Scientist: The surface this minibinder covers is a mostly helical patch of ATP synthase subunit delta from Nitrospirota, where hydrophobic side chains lie among charged and polar ones.

The target sequence is MKSRIIAERYASALLNVAKNRGEMENVLGEMTFLKKLLSENPGLKRFLESPHITQEDKNSLVRKILSPILTKTSVNFLLLLVRKYRLLYLTEIIEEYQKVYDAEMSIQRADVTTVFPLDDTLIEKLSNTVERILKKHVKLCFYIDPKIIGGLIIRTPSLIIDGSIRRKLLDMRYTLSSLKVS

The 67-residue starting binder is MKEEKLTKEEAEKIEKKVLSKIKNPKKRKKAKKYLDEMFEFFQKFEDYLSGPLFKKLVKFYEKKYGN

Colleague: The binder meets that patch mainly through helix 2, helix 3 and the loop between them. All structures and outcomes here come from computation, and none is measured. Each variant is compared with the parent sequence, meaning the best design so far.

Scientist: What does Y61D do in binder helix 3?

Colleague: It is predicted to bind far worse. Binder Tyr61 rests against target Pro68 and Ile69, which aspartate hardly reaches. The binder shifts, and its Tyr65 loses hold of Pro68. A short, charged group seems poor cover for this nonpolar loop.

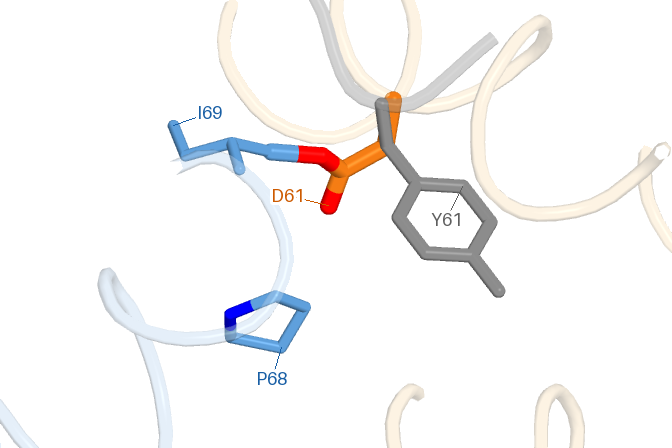
Y61D beside target Pro68 and Ile69, with the old side chain gray, the new one orange and target residues blue. Only one of the repeated predictions is pictured each time, with dashes for its possible hydrogen bonds; the discussion ignores those that don't recur across predictions.

Scientist: And Y34F, F45Y, L49E and L57V together?

Colleague: They come out far behind in the prediction, with no reliable binding arrangement. Phenylalanine lacks the hydroxyl that binder Tyr34 offers the backbone of target Ile65, and L49E puts charge where leucine meets target Leu44. Either could hurt, but neither is isolated.

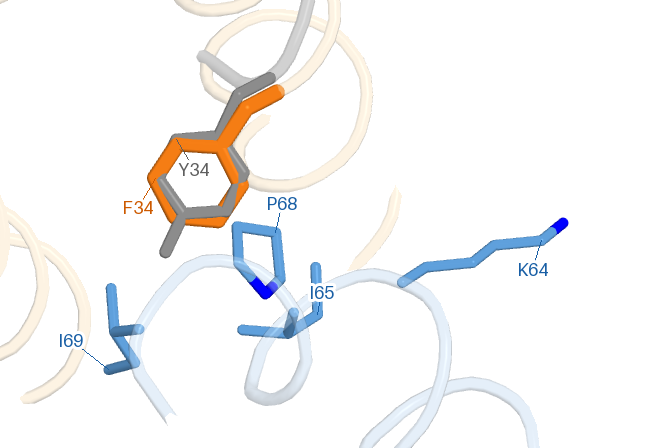
Y34F with target Lys64, Ile65, Pro68 and Ile69.

Scientist: What about K64I, near the binder's C-terminus?

Colleague: It is computed to be unfavorable. Isoleucine still touches target Ile69, but loses lysine's hydrogen bond to that backbone and its salt bridge to target Glu30. Binder Leu57 and Tyr65 lose contacts too, so the cost may be spread along helix 3.

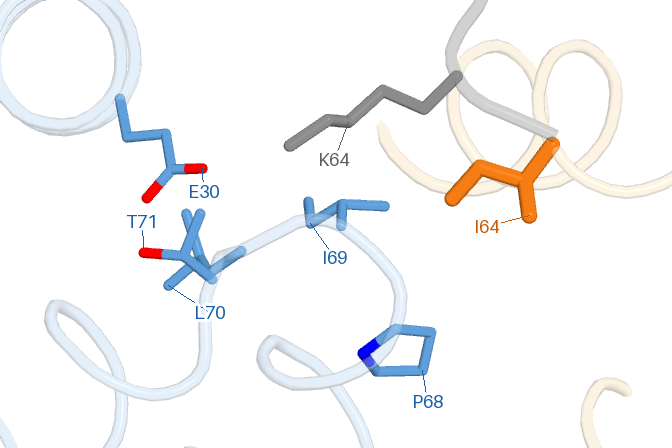
K64I with target Glu30, Ile69 and Leu70.

Scientist: How does F45I fare in the binder's connecting loop?

Colleague: It is predicted to bind much worse and cannot be placed confidently. Binder Phe45 nestles against target Phe47, Ile53 and Asp57. Isoleucine is also hydrophobic, so the ring's size and flat shape probably matter.

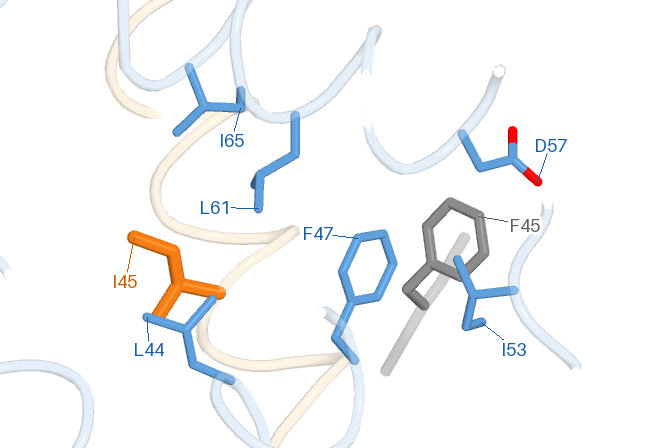
F45I overlaid on the parent pose, with target Phe47, Ile53 and Asp57.

Scientist: What happens with M1R, M38K, Y48V and L57Q?

Colleague: The prediction puts them far behind, without a dependable pose. Binder Met1 has no steady contact, but Met38 meets target Ile65, Tyr48 covers target Arg46, Phe47 and Ile53, and Leu57 meets target Phe33. Shrinking these side chains or making them polar plausibly removes packing, though their shares are unknown.

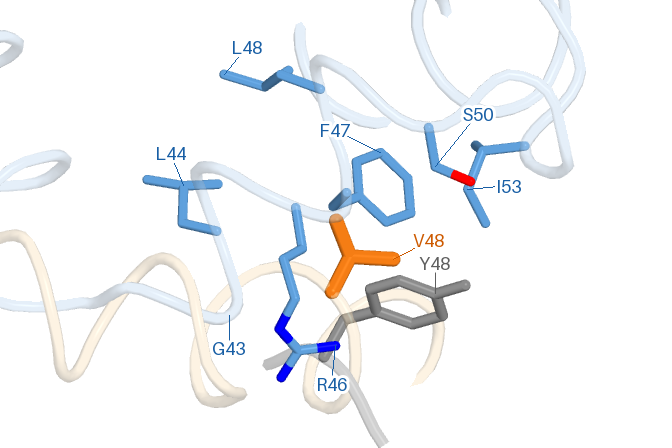
Y48V overlaid on the parent pose, with target Arg46, Phe47 and Ile53.

Scientist: And E3Q, F45Y, D47R and Y65F?

Colleague: This variant is predicted to bind worse. Binder Tyr45 keeps the ring's contacts and adds a hydrogen bond to target Asp57, while binder Tyr61 gains one to target Ile65. However, binder positions 3, 34, 47 and 65 lose theirs to target Gly43, Ile65, Arg46 and Pro68, respectively. The losses may outweigh the gains.

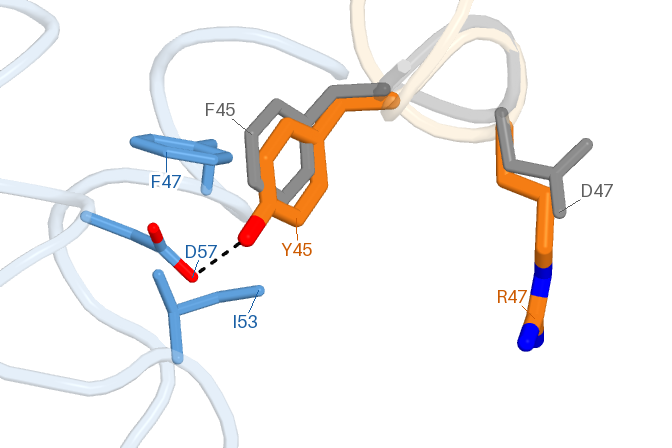
F45Y and D47R with target Phe47, Ile53 and Asp57.

Scientist: What about E37D, F45L, D47E and K64A?

Colleague: They are computed to be strongly unfavorable, leaving the binder's placement uncertain. The ring facing target Phe47 is gone, and alanine cannot form binder Lys64's polar bonds. This echoes the single mutations at those positions without identifying one cause.

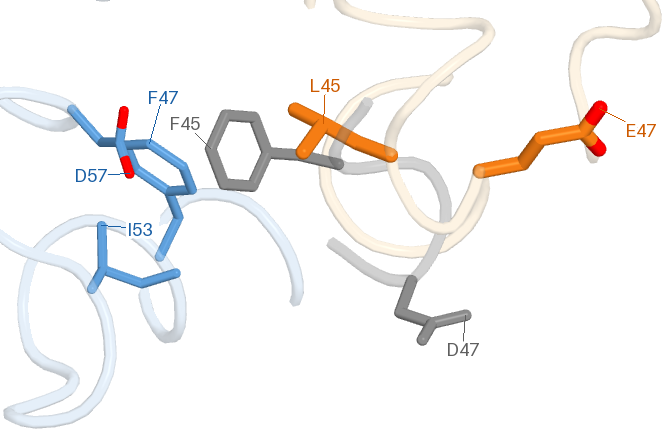
F45L and D47E overlaid on the parent pose, with target Phe47, Ile53 and Asp57.

Scientist: What does E3D do near the binder's N-terminus?

Colleague: It comes out about level in the prediction, so the parent sequence stays. Binder Glu3 touches target Pro42 and hydrogen bonds to the Gly43 backbone. The shorter aspartate holds neither contact, suggesting they contribute little.

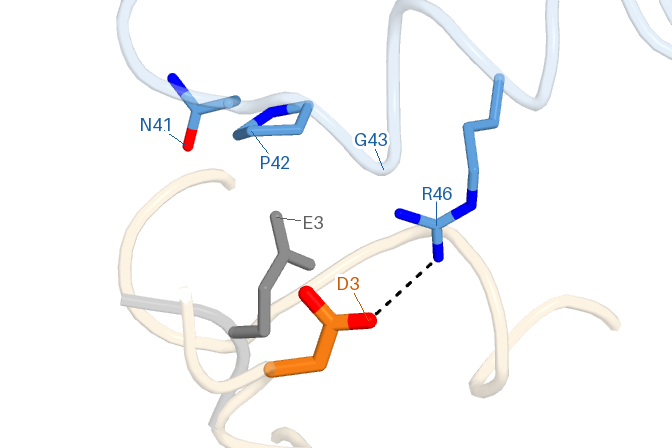
E3D with target Pro42 and Gly43.

Scientist: And Y65H, at the end of helix 3?

Colleague: It is predicted to bind better and joins the parent sequence. Histidine keeps tyrosine's hydrogen bond to the backbone of target Pro68 while giving up the packing against it. A smaller polar ring may suit this edge, but the contacts alone do not explain the gain.

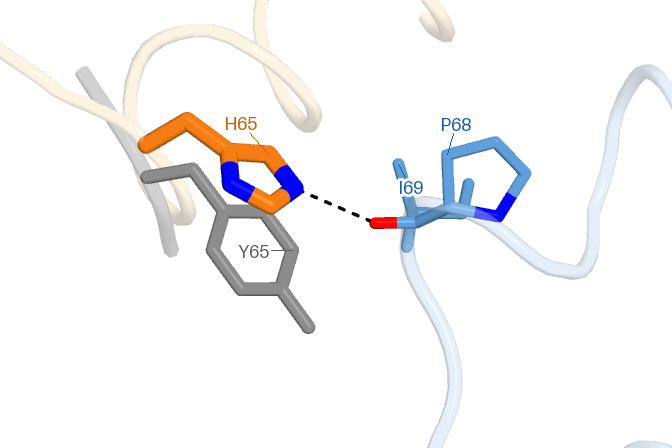
Y65H with target Pro68 and Ile69.

Scientist: How does F60L fare in that helix?

Colleague: Predicted binding is essentially unchanged, and the mutation is not kept. Leucine contacts target Phe33 and Ile69 as phenylalanine does, so a ring seems optional here. Binder Lys64 loses its salt bridge to target Glu30 at little apparent cost.

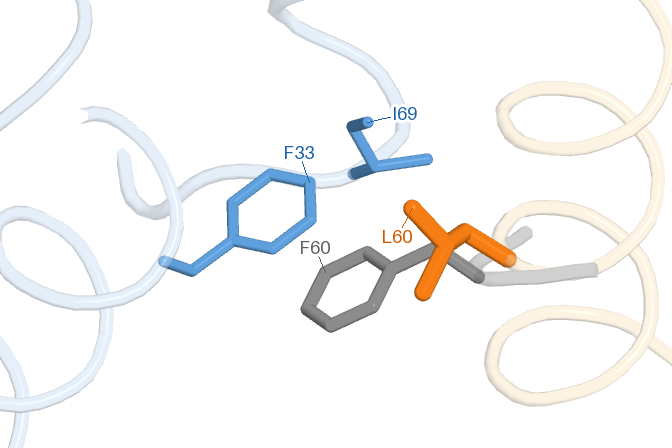
F60L with target Phe33 and Ile69.

Scientist: What about V18A in binder helix 1?

Colleague: It comes out far behind in the prediction. Neither residue contacts the target steadily, so the interface offers no explanation. Valine may support the binder's own fold.

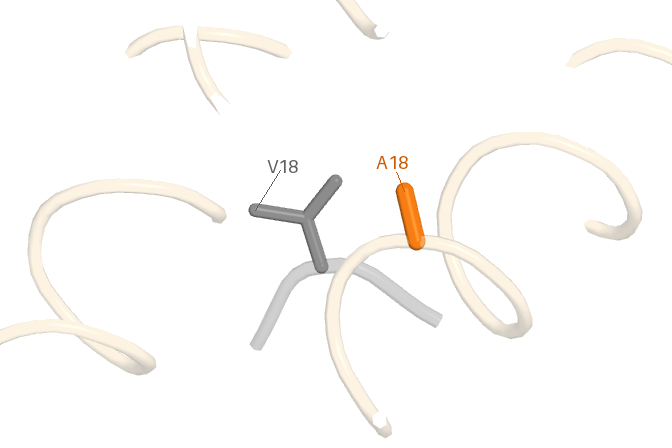
V18A, with no target residue near enough to draw.

Scientist: And Y48E in the connecting loop?

Colleague: It is computed to be highly unfavorable. Tyrosine's contacts with target Arg46, Phe47 and Ile53 vanish, the binder moves, and glutamate merely grazes target Arg132. Binder Asp47 also loses its backbone hydrogen bond to Arg46. The broad ring probably helps seat the whole loop.

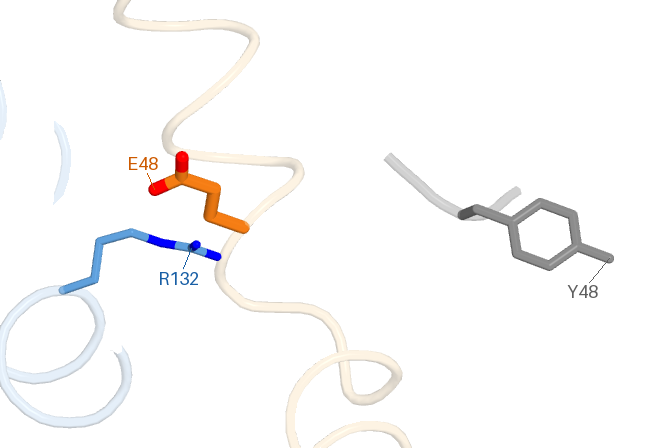
Y48E near target Arg132, with the old binder overlaid on the new pose.

Scientist: What does L57Y do in helix 3?

Colleague: It is predicted to bind far worse. In this parent sequence, binder Leu57 only brushes target Phe33, Leu37, Ile65, Leu66 and Ile69, whereas tyrosine presses against all but Phe33. The added contact does not explain the loss, though crowding or a buried hydroxyl might.

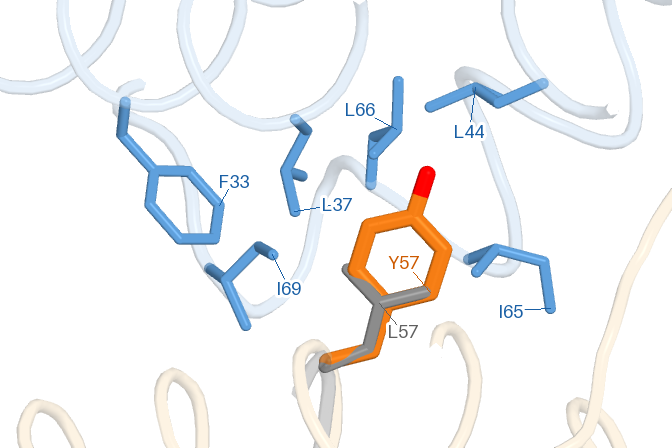
L57Y with target Phe33, Leu37, Ile65, Leu66 and Ile69.

Scientist: How about E3P, Y48V, L49V and F60H?

Colleague: Together they fall far behind in the prediction. Binder Val48 reaches target Leu44 and Phe47 but gives up Arg46 and Ile53, and binder Val49 loses Leu44. Binder Phe45 and Asp47 also shed contacts, while His60 keeps its partners and Pro3 has no steady one. A loosened loop is a plausible cause, although no mutation is isolated.

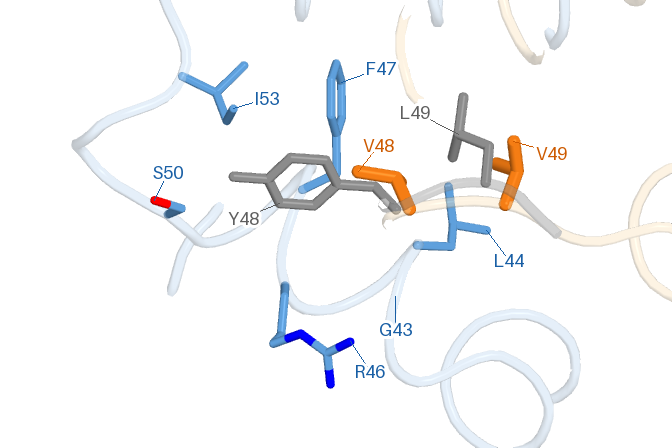
Y48V and L49V with target Leu44, Arg46, Phe47 and Ile53.

Scientist: What happens with K33E, P52Q, K56Q and F60A?

Colleague: They come out ahead in the prediction, and all four enter the parent sequence. In helix 3, binder Gln52 hydrogen bonds to target Asn41 and the Glu40 backbone, where proline only skims Asn41. Binder Gln56 trades lysine's salt bridge with Glu40 for hydrogen bonds to both residues. Amides can donate and accept such bonds, which may suit this polar spot.

Binder Ala60 still meets target Phe33 and Ile69, and binder Glu33 has no steady contact. Binder Glu37 gains a salt bridge to target Lys64, while binder Lys64 loses its own to target Glu30. The credit belongs to the combination.

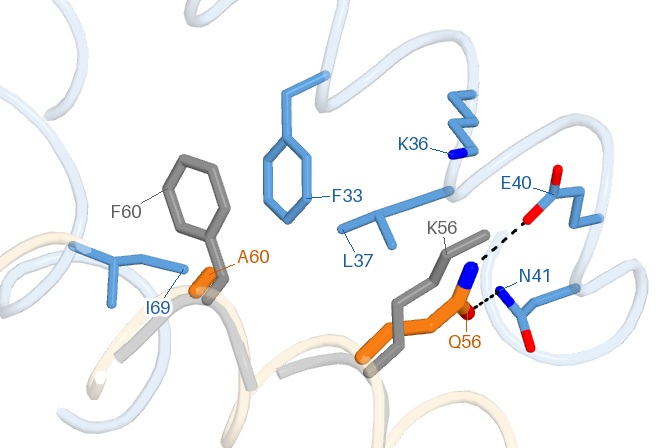
K56Q and F60A with target Phe33, Leu37, Glu40, Asn41 and Ile69.

Scientist: And F45L, D47E, Q52E and L53M?

Colleague: That variant is predicted to bind much worse. Binder Leu45 retains target Phe47 but loses Ile53 and Asp57. Binder Glu47 loses the hydrogen bond to target Arg46, and Glu52, lacking an amide donor, loses those to target Glu40 and Asn41. Binder Met53 preserves leucine's contacts. Reduced packing and lost polar bonds probably both contribute.

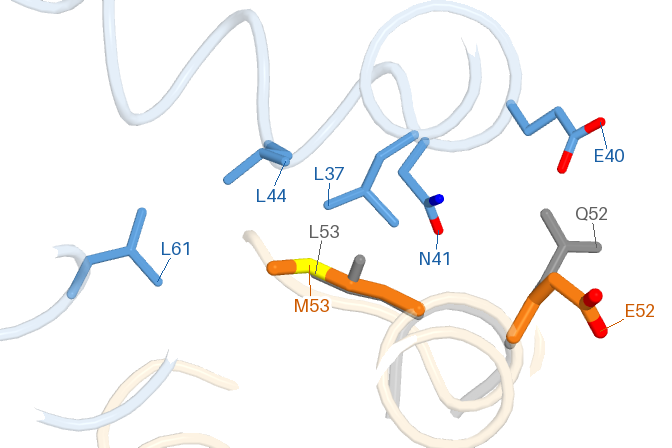
L53M and Q52E with target Leu37, Glu40, Asn41 and Leu44.

Scientist: Which design is best overall?

Colleague: The one carrying K33E, P52Q, K56Q, F60A and Y65H. It is predicted to bind better than the start, with a confidently modelled interface.

Its sequence is MKEEKLTKEEAEKIEKKVLSKIKNPKKRKKAKEYLDEMFEFFQKFEDYLSGQLFKQLVKAYEKKHGN

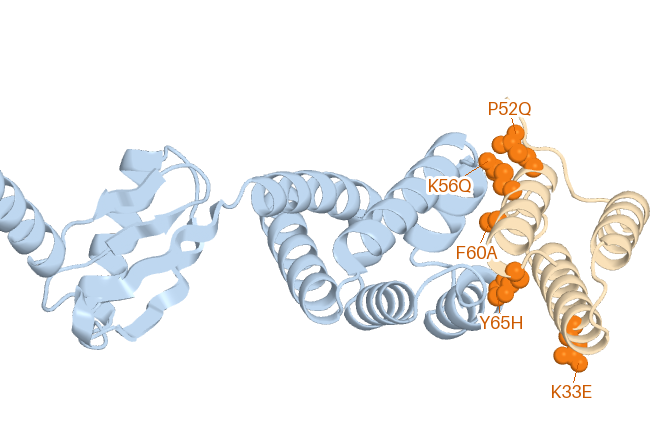
The final complex, with the target pale blue, the binder pale orange and side chains that differ from the start as orange spheres.

Scientist: So what does this target want from a binder?

Colleague: The predictions favor aromatic rings at binder positions 45 and 48, against target Phe47 and Ile53, and at 61, against target Pro68 and Ile69. Binder Tyr34, Met38, Phe41, Leu49 and Leu53 fill out the modelled hydrophobic face, though none is varied alone. Around it, the predictions favor hydrogen bonding: binder Lys64 and His65 toward the target's loop backbone and, as part of a combination, Gln52 and Gln56 toward target Glu40 and Asn41.

Binder positions 3 and 60 appear to tolerate smaller residues. The predictions argue against aliphatic replacements at 45, acids at 48 or 61, tyrosine in place of Leu57, and trimming Val18 to alanine, even though it lies outside the interface.